# Substitutions in a nanobody against a putative acetyltransferase

This site on a putative acetyltransferase from Bacillota posed a mixed chemical problem. A helix presented aromatic side chains beside acidic ones, a loop carried lysines and an arginine, and a strand offered backbone groups for hydrogen bonding. A binder had to cover nonpolar surface while accommodating charges of both signs.

Target sequence: MINLKEGNNKFYLGDNENDIKAEVTYINSSNNTLILNHTFVSKELRGQKIGAQLVKRVVDYARENNKKIIPQCWFADDEFKAHKEYEDVLAK

Starting nanobody: QLQLVESGGGLVQAGGSMRLSCAASRNIDDDYVGWHRQAPGKQRELVAKIWDGDTYYADSVKGRFTISRDNTKNTVYLQMNSLKVEDTAVYYCAAGAMSAKQGYWGQGTQVTVSS

A model of the two together, with the target as the first chain:
């Protein structure tokens, strides 16, 4: 299991801010909504389902903090379509 | 900047098989790729997606449909087996960067499954 670090409006893998290997970012909205706007997975981490885990981490964060998510990038949007259990935090 | 052309659709009897192809105008090895479908009067739905070797299938098609790619031909495939009348739809290929707001889309190919 890869340990995701918390950053400023992000979750990531990497030794530090200058060596990010994978990340998911969001923007806080005025109506208690997170806009999930970016995912990135380096080639060295491919084949490990890291993209899906990044999205899940934002879902877990939203649940813990009573937030809703707008999946702005199409990868995240498709992840929400693929996971019916994420509907509790989907904005709309 | 990216053109996608679907082919392989047509009329098929229920229980039959069909293979859809999606030809890309450039290398899409690093792209997130998916197949979607839209039946008349319904919302477009995700059927299958592939990213970095990881695949997803909608519950309605699991065990019957297989997404694959041939990077040497810049082509993505959807193998559809055990077809049902409810699989009738226009099927769309989409590809692009995983963090993009939306991908590039083809024009679609009609699949009609008759009883």
């Amino acid at each position: 299991m890869i340990n995701l670090k918390e950053g400023n409006n992000k979750f990531y893998l990497g030794d530090n801010e200058n060596d990010i290997k994978a990340e998911v970012t969001y923007i806080n909205s005025s109506n208690n909504t997170l806009i999930l706007n970016h995912t990135f997975v380096s080639k060295e981490l491919r084949g490990q389902k890291i993209g899906a885990q990044l999205v899940k981490r934002v879902v877990d964060y939203a649940r813990e903090n009573n937030k809703k998510i707008i999946p702005q990038c199409w990868f995240a949007d498709d992840e929400f379509k693929a996971h019916k259990e994420y509907e509790d935090v989907l904005a709309k | 900047q990216l053109q996608l052309v679907e082919s392989g659709g047509g009329l098929v009897q229920a229980g039959g098989s069909m293979r859809l192809s999606c030809a890309a105008s450039r290398n899409i090895d690093d792209d997130y790729v998916g197949w979607h479908r839209q039946a008349p009067g319904k919302q477009r739905e995700l059927v299958a997606k592939i990213w970095d070797g990881d695949t997803y299938y909608a519950d309605s098609v699991k065990g019957r449909f297989t997404i694959s790619r041939d990077n040497t031909k810049n082509t993505v495939y959807l193998q559809m087996n055990s077809l049902k009348v409810e699989d009738t739809a226009v099927y769309y290929c989409a590809a692009g960067a995983m963090s993009a707001k939306q991908g590039y889309w083809g024009q679609g190919t009609q699949v009609t499954v008759s009883s």

Residues are numbered sequentially along each chain, not by an antibody scheme. All structures, and every verdict on whether binding rose, fell or held steady, came from computation rather than measurement.

In the starting model, the binder's Y32 and CDR3 gathered around target W74 and F75, while its D30, D52 and D54 faced the basic loop bearing target K43, R46 and K49.

1. The first candidate carried G53E in CDR2, and computed binding stayed about the same. Neither the glycine nor the glutamate made a lasting contact with the target. The added charge apparently found no partner in this setting, and the starting design was kept.

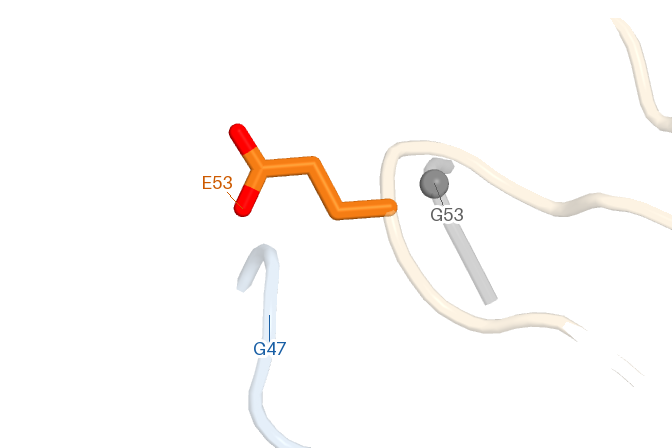
G53E beside target G47, with the old residue in gray, the new one in orange and the target in blue. These views use one predicted model apiece and draw its polar contacts as dashes; some don't hold up in repeat predictions, and the text doesn't count them.

2. S99I in CDR3 was predicted to impair binding. The serine had only grazed target N37, H38, T39 and C73, and with isoleucine the nanobody could not be placed reliably. A larger, branched, nonpolar side chain may fit poorly against this largely polar stretch. Serine stayed.

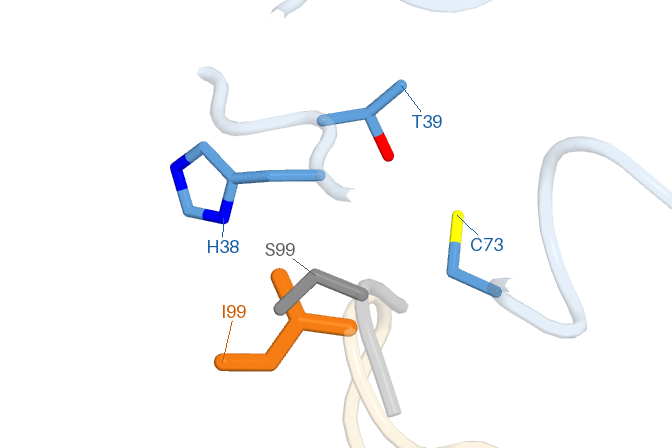
S99I with target H38, T39 and C73.

3. With D52Y in CDR2, computed binding went up. The aspartate had lain against target R46, forming a salt bridge with it and a hydrogen bond to the backbone of target G47. Tyrosine gave up those polar bonds and rested on both K43 and R46 of the target, while binder D30 also lost its bridge to R46. Lysine and arginine have long hydrocarbon stems, and covering them with a ring plausibly outweighed the lost charge pairs. This became the best design so far.

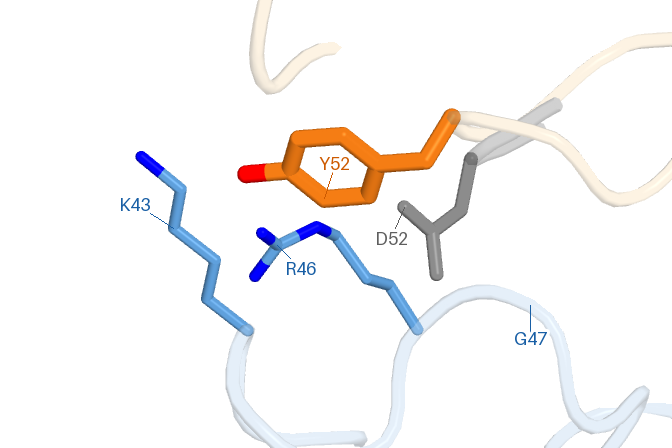
D52Y with target K43, R46 and G47.

4. A100P in CDR3 lowered computed binding and was dropped. The alanine had formed a backbone-to-backbone hydrogen bond with target W74, whereas the proline candidate gave no dependable model of the complex. Proline lacks an amide hydrogen and restricts the main chain, and either property could have disrupted that pairing.

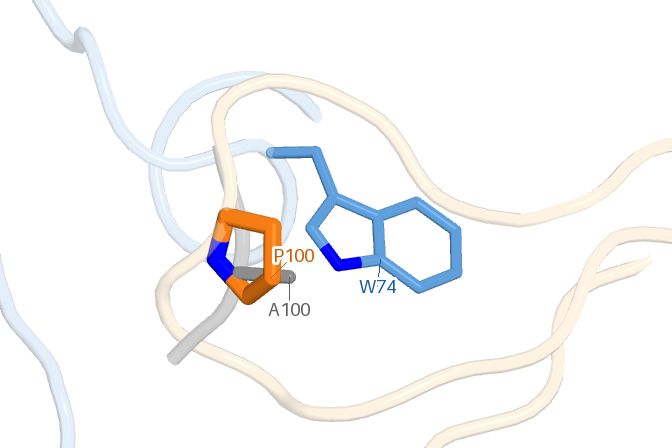
A100P beside target W74.

5. The next candidate combined Y32H in CDR1 with A97P and Q102E in CDR3, and computed binding went down. Histidine kept the tyrosine's packing on target W74 and F75 but lost both its packing and its hydrogen bond with target D78. Proline preserved the backbone hydrogen bond to target W74, which residue 102 merely brushed before and after. Binder S99 gained hydrogen bonds to target H38 and the T39 backbone. The loss could not be assigned to any one substitution, and the set was discarded.

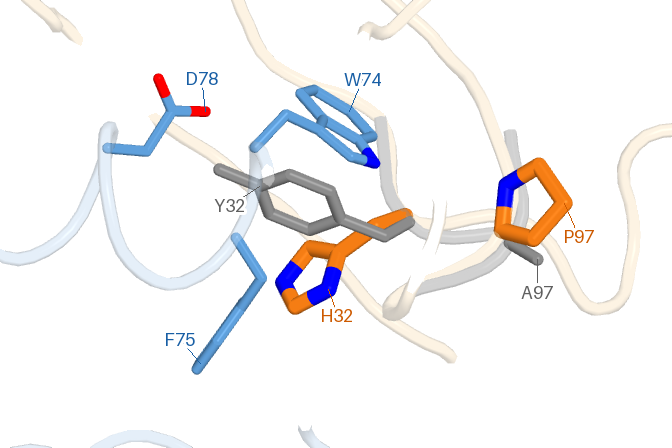
Y32H and A97P with target W74, F75 and D78.

6. D30W in CDR1 was predicted to weaken binding. The aspartate's salt bridge with target K43 gave way to tryptophan packing on target K43 and R46, and binder W51 lost its contact with that arginine. The charge pair may have been worth more than the added surface, or the two indoles may have competed for space. Aspartate was retained.

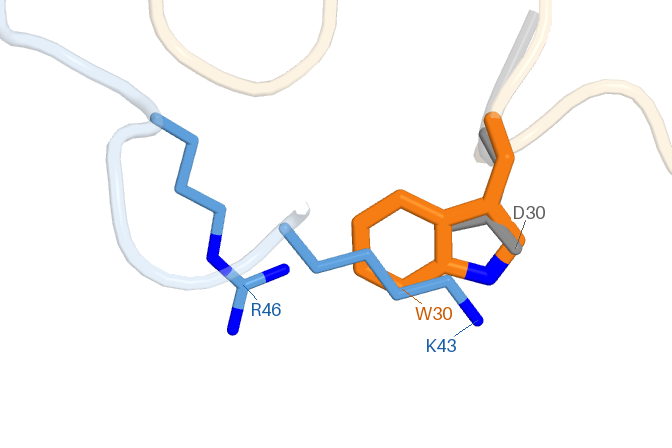
D30W with target K43 and R46.

7. Y32H on its own reduced computed binding. Histidine still lay against target W74, F75 and D78, but lacked the tyrosine's hydrogen bond to D78. Elsewhere, binder D30 and Y52 gained polar contacts with target R46, Y52 left target K43, and binder D54 and T55 lost hydrogen bonds to target G47 and K49, respectively. The missing bond to the helix was a plausible cost, although the loop changes may also have contributed. The D52Y design remained the best so far.

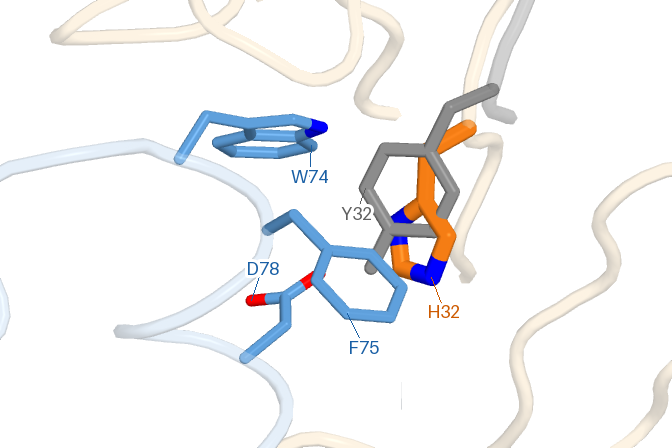
Y32H with target W74, F75 and D78.

8. Y32H and A97P, together with W51F in CDR2, were predicted to improve binding. The tryptophan had touched target V41 and R46, whereas phenylalanine touched V41 and F75, a more uniformly nonpolar pair. Here histidine kept the hydrogen bond to target D78 along with the packing on the helix, and proline kept the backbone bond to target W74. Binder K49 settled against target D78, and binder Y52 gained contact with target V41 and a backbone bond to target G47, while binder D54 and T55 lost some hydrogen bonds to the basic loop. The smaller ring at 51 may have let its neighbours seat better, but this comparison did not isolate it. All three substitutions were carried forward.

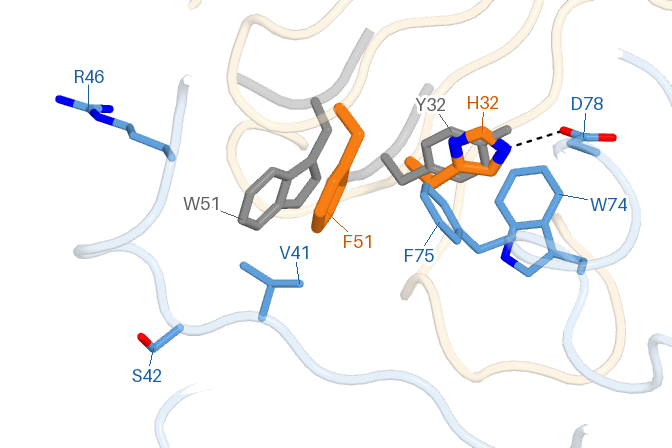
Y32H and W51F with target V41, S42, R46, W74, F75 and D78.

9. Computed binding fell sharply with G96F in CDR3. The glycine had made only glancing contact with target W74, and the phenylalanine candidate had no well-defined bound position. There may have been no room for a side chain, or the loop may have needed a backbone conformation that glycine adopts most easily. Glycine stayed.

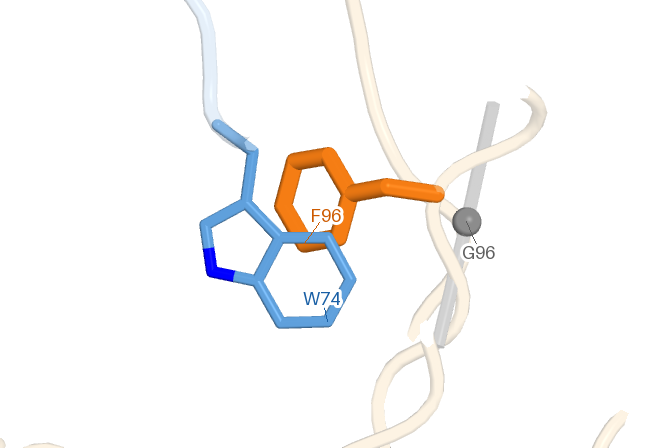
G96F beside target W74.

10. The aromatic exchanges H32W in CDR1 and F51Y and Y52F in CDR2 together lowered computed binding. Tryptophan reproduced the histidine's contacts. Y51 stayed on target V41 and hydrogen-bonded to its backbone but left target F75, while F52 held target K43 and R46 but lost V41 and G47. Binder K49 switched its salt bridge from target E79 to D78, binder Y56 came off target A82, and binder D54 gained bonds to the loop's backbone. The new polar contacts seemingly did not repay the lost packing, and none of the substitutions was kept.

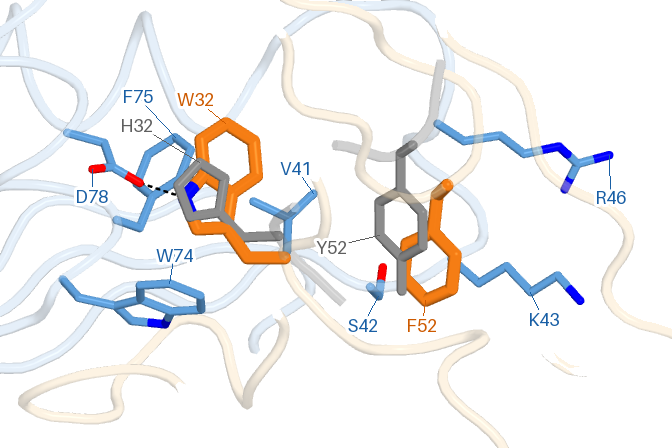
Y52F and H32W with target V41, S42, K43, R46, W74, F75 and D78.

11. D54W in CDR2, with S99T and K101Q in CDR3, was predicted to impair binding severely. In the best design so far, D54 lay against target G47 and K49 and bonded to the latter's backbone, S99 hydrogen-bonded to target H38 and the T39 backbone, and K101 rested on target Q72. The candidate gave no reliable complex, so the contacts could not show which substitution did the damage. It was set aside.

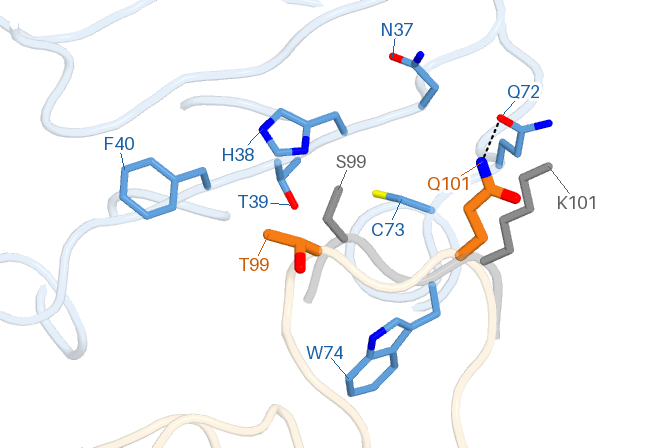
S99T and K101Q with target N37, H38, T39, F40, Q72, C73 and W74.

12. With H32V in CDR1, computed binding went down. Valine still touched target W74 and F75, but it no longer reached target D78, and its side chain cannot hydrogen-bond. Binder F51 also lost its packing on target F75, M98 its backbone bond to that residue, and Y52 its contact with target V41, although D54 gained a bond to the target Q48 backbone. Nonpolar contact alone therefore seemed insufficient at position 32, and histidine stayed.

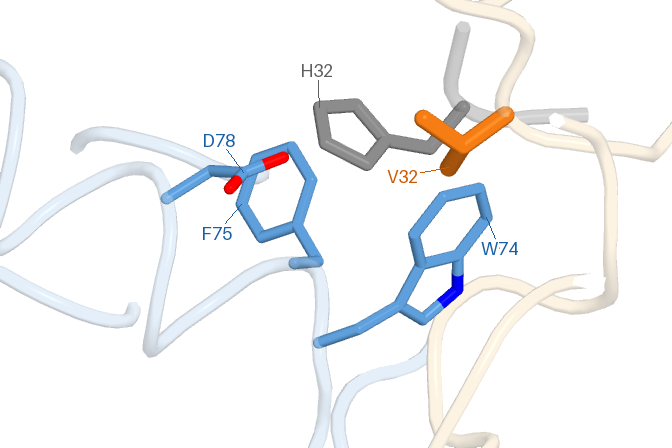
H32V with target W74, F75 and D78.

13. G96S in CDR3 brought a large drop in computed binding and was rejected. Where glycine had skimmed target W74, serine left the nanobody without a trustworthy placement. Since a small polar residue had failed as phenylalanine did, the likely requirement was glycine itself, for its backbone freedom or for a very tight fit.

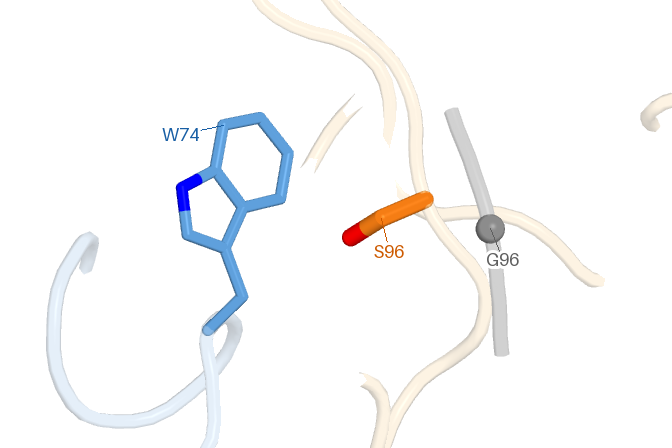
G96S beside target W74.

14. A candidate with D54N in CDR2 and P97T and G103S in CDR3 was predicted to bind far more weakly. The substitutions removed a negative charge beside target K49, replaced the proline whose backbone bonded to target W74, and added a side chain to a glycine lying at the edge of that tryptophan. Any of these could have mattered, and with no credible bound structure the cause remained open. None was carried forward.

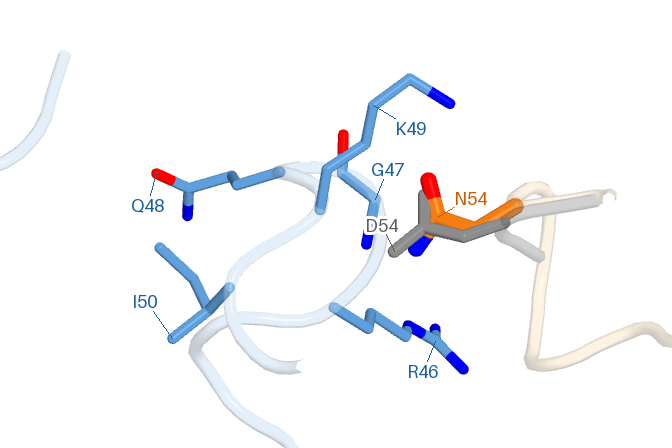
D54N, with the candidate laid onto the earlier design's pose, beside target R46, G47, Q48, K49 and I50.

15. G53E in CDR2 was tried again, and computed binding went up. Glycine had no persistent contact, but glutamate now lay along target R46 and formed a salt bridge with it, while binder Y52 gave up its contacts with target V41 and G47. The same substitution had been neutral in the starting design. The intervening changes had removed the salt bridges from binder D30 and D52 to that arginine, perhaps leaving it free for a new partner. This became the best design so far.

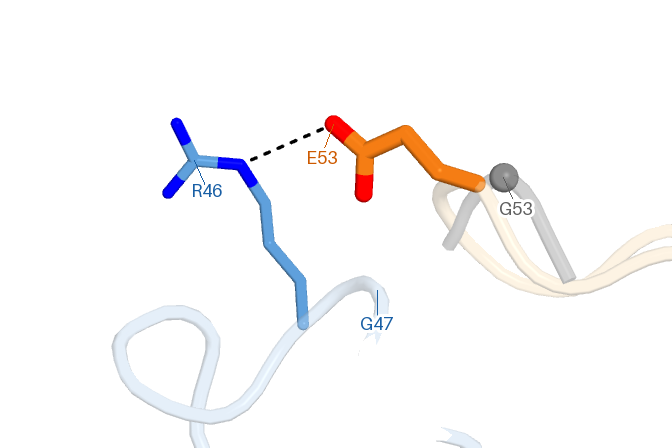
G53E with target R46 and G47.

16. D29E in CDR1 left computed binding essentially unchanged. The aspartate had no stable contact, while the longer glutamate reached target K43 to form a salt bridge, and binder F51 lost its packing on target F75. The gain and loss may have cancelled, or the lysine, already paired with binder D30, had little more to offer. The substitution was not kept.

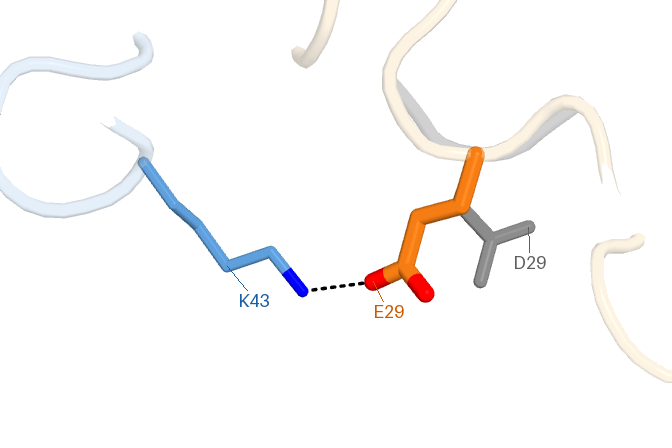
D29E beside target K43.

17. The reversion F51W in CDR2 sent computed binding steeply down. Tryptophan stayed on target V41 but exchanged target F75 for K43 and R46. Binder D30 lost its salt bridge to target K43, H32 its hydrogen bond to target D78, and binder K49 its packing on D78, while binder D54 and T55 regained hydrogen bonds to the loop. This single substitution showed that phenylalanine mattered in this background, probably because the larger indole turned toward the basic loop and unsettled its neighbours. Phenylalanine was retained.

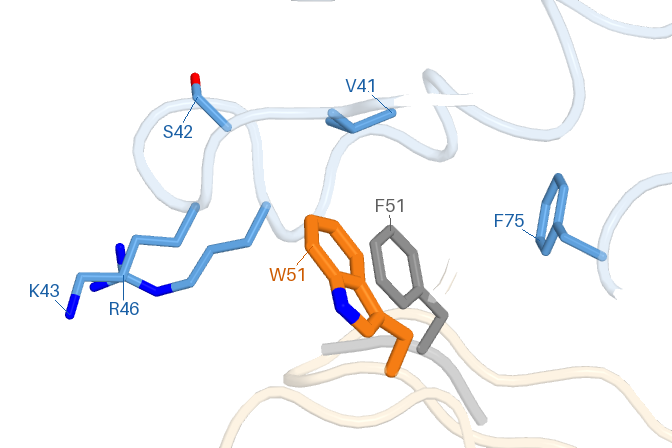
F51W with target V41, S42, K43, R46 and F75.

The best design overall was candidate 15, which carried Y32H, W51F, D52Y, G53E and A97P. It was predicted to bind far better than the starting nanobody, and its interface was modelled with confidence.

Final sequence: QLQLVESGGGLVQAGGSMRLSCAASRNIDDDHVGWHRQAPGKQRELVAKIFYEDTYYADSVKGRFTISRDNTKNTVYLQMNSLKVEDTAVYYCAAGPMSAKQGYWGQGTQVTVSS

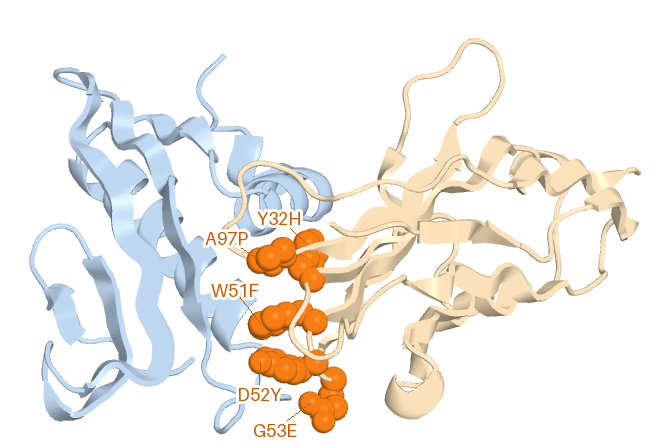
The whole final complex, with the target in pale blue, the binder in pale orange and the side chains that differ from the start as orange spheres.

At the target's helix, the predictions favored a residue at binder position 32 that covered target W74 and F75 while hydrogen-bonding to D78. Histidine did so alongside phenylalanine at 51, which spanned target V41 and F75, but not alongside tryptophan. Binder K49 paired with target E79, and Y56 rested on target A82.

At the basic loop, the predictions favored a ring flanked by acids: binder Y52 against target K43 and R46, D30 and E53 pairing with those charges, and D54 bonding to the backbone of target K49. An acid's value depended on its surroundings, and an extra salt bridge did not guarantee a gain.

In CDR3, the favored design kept glycine at 96, serine at 99 against the target's strand, M98 across target T39, F40, V41 and F75, and backbone bonds from P97 and A100 to target W74. The predictions argued against replacing G96, and against isoleucine at 99, proline at 100, valine at 32 and tryptophan at 30 or 51.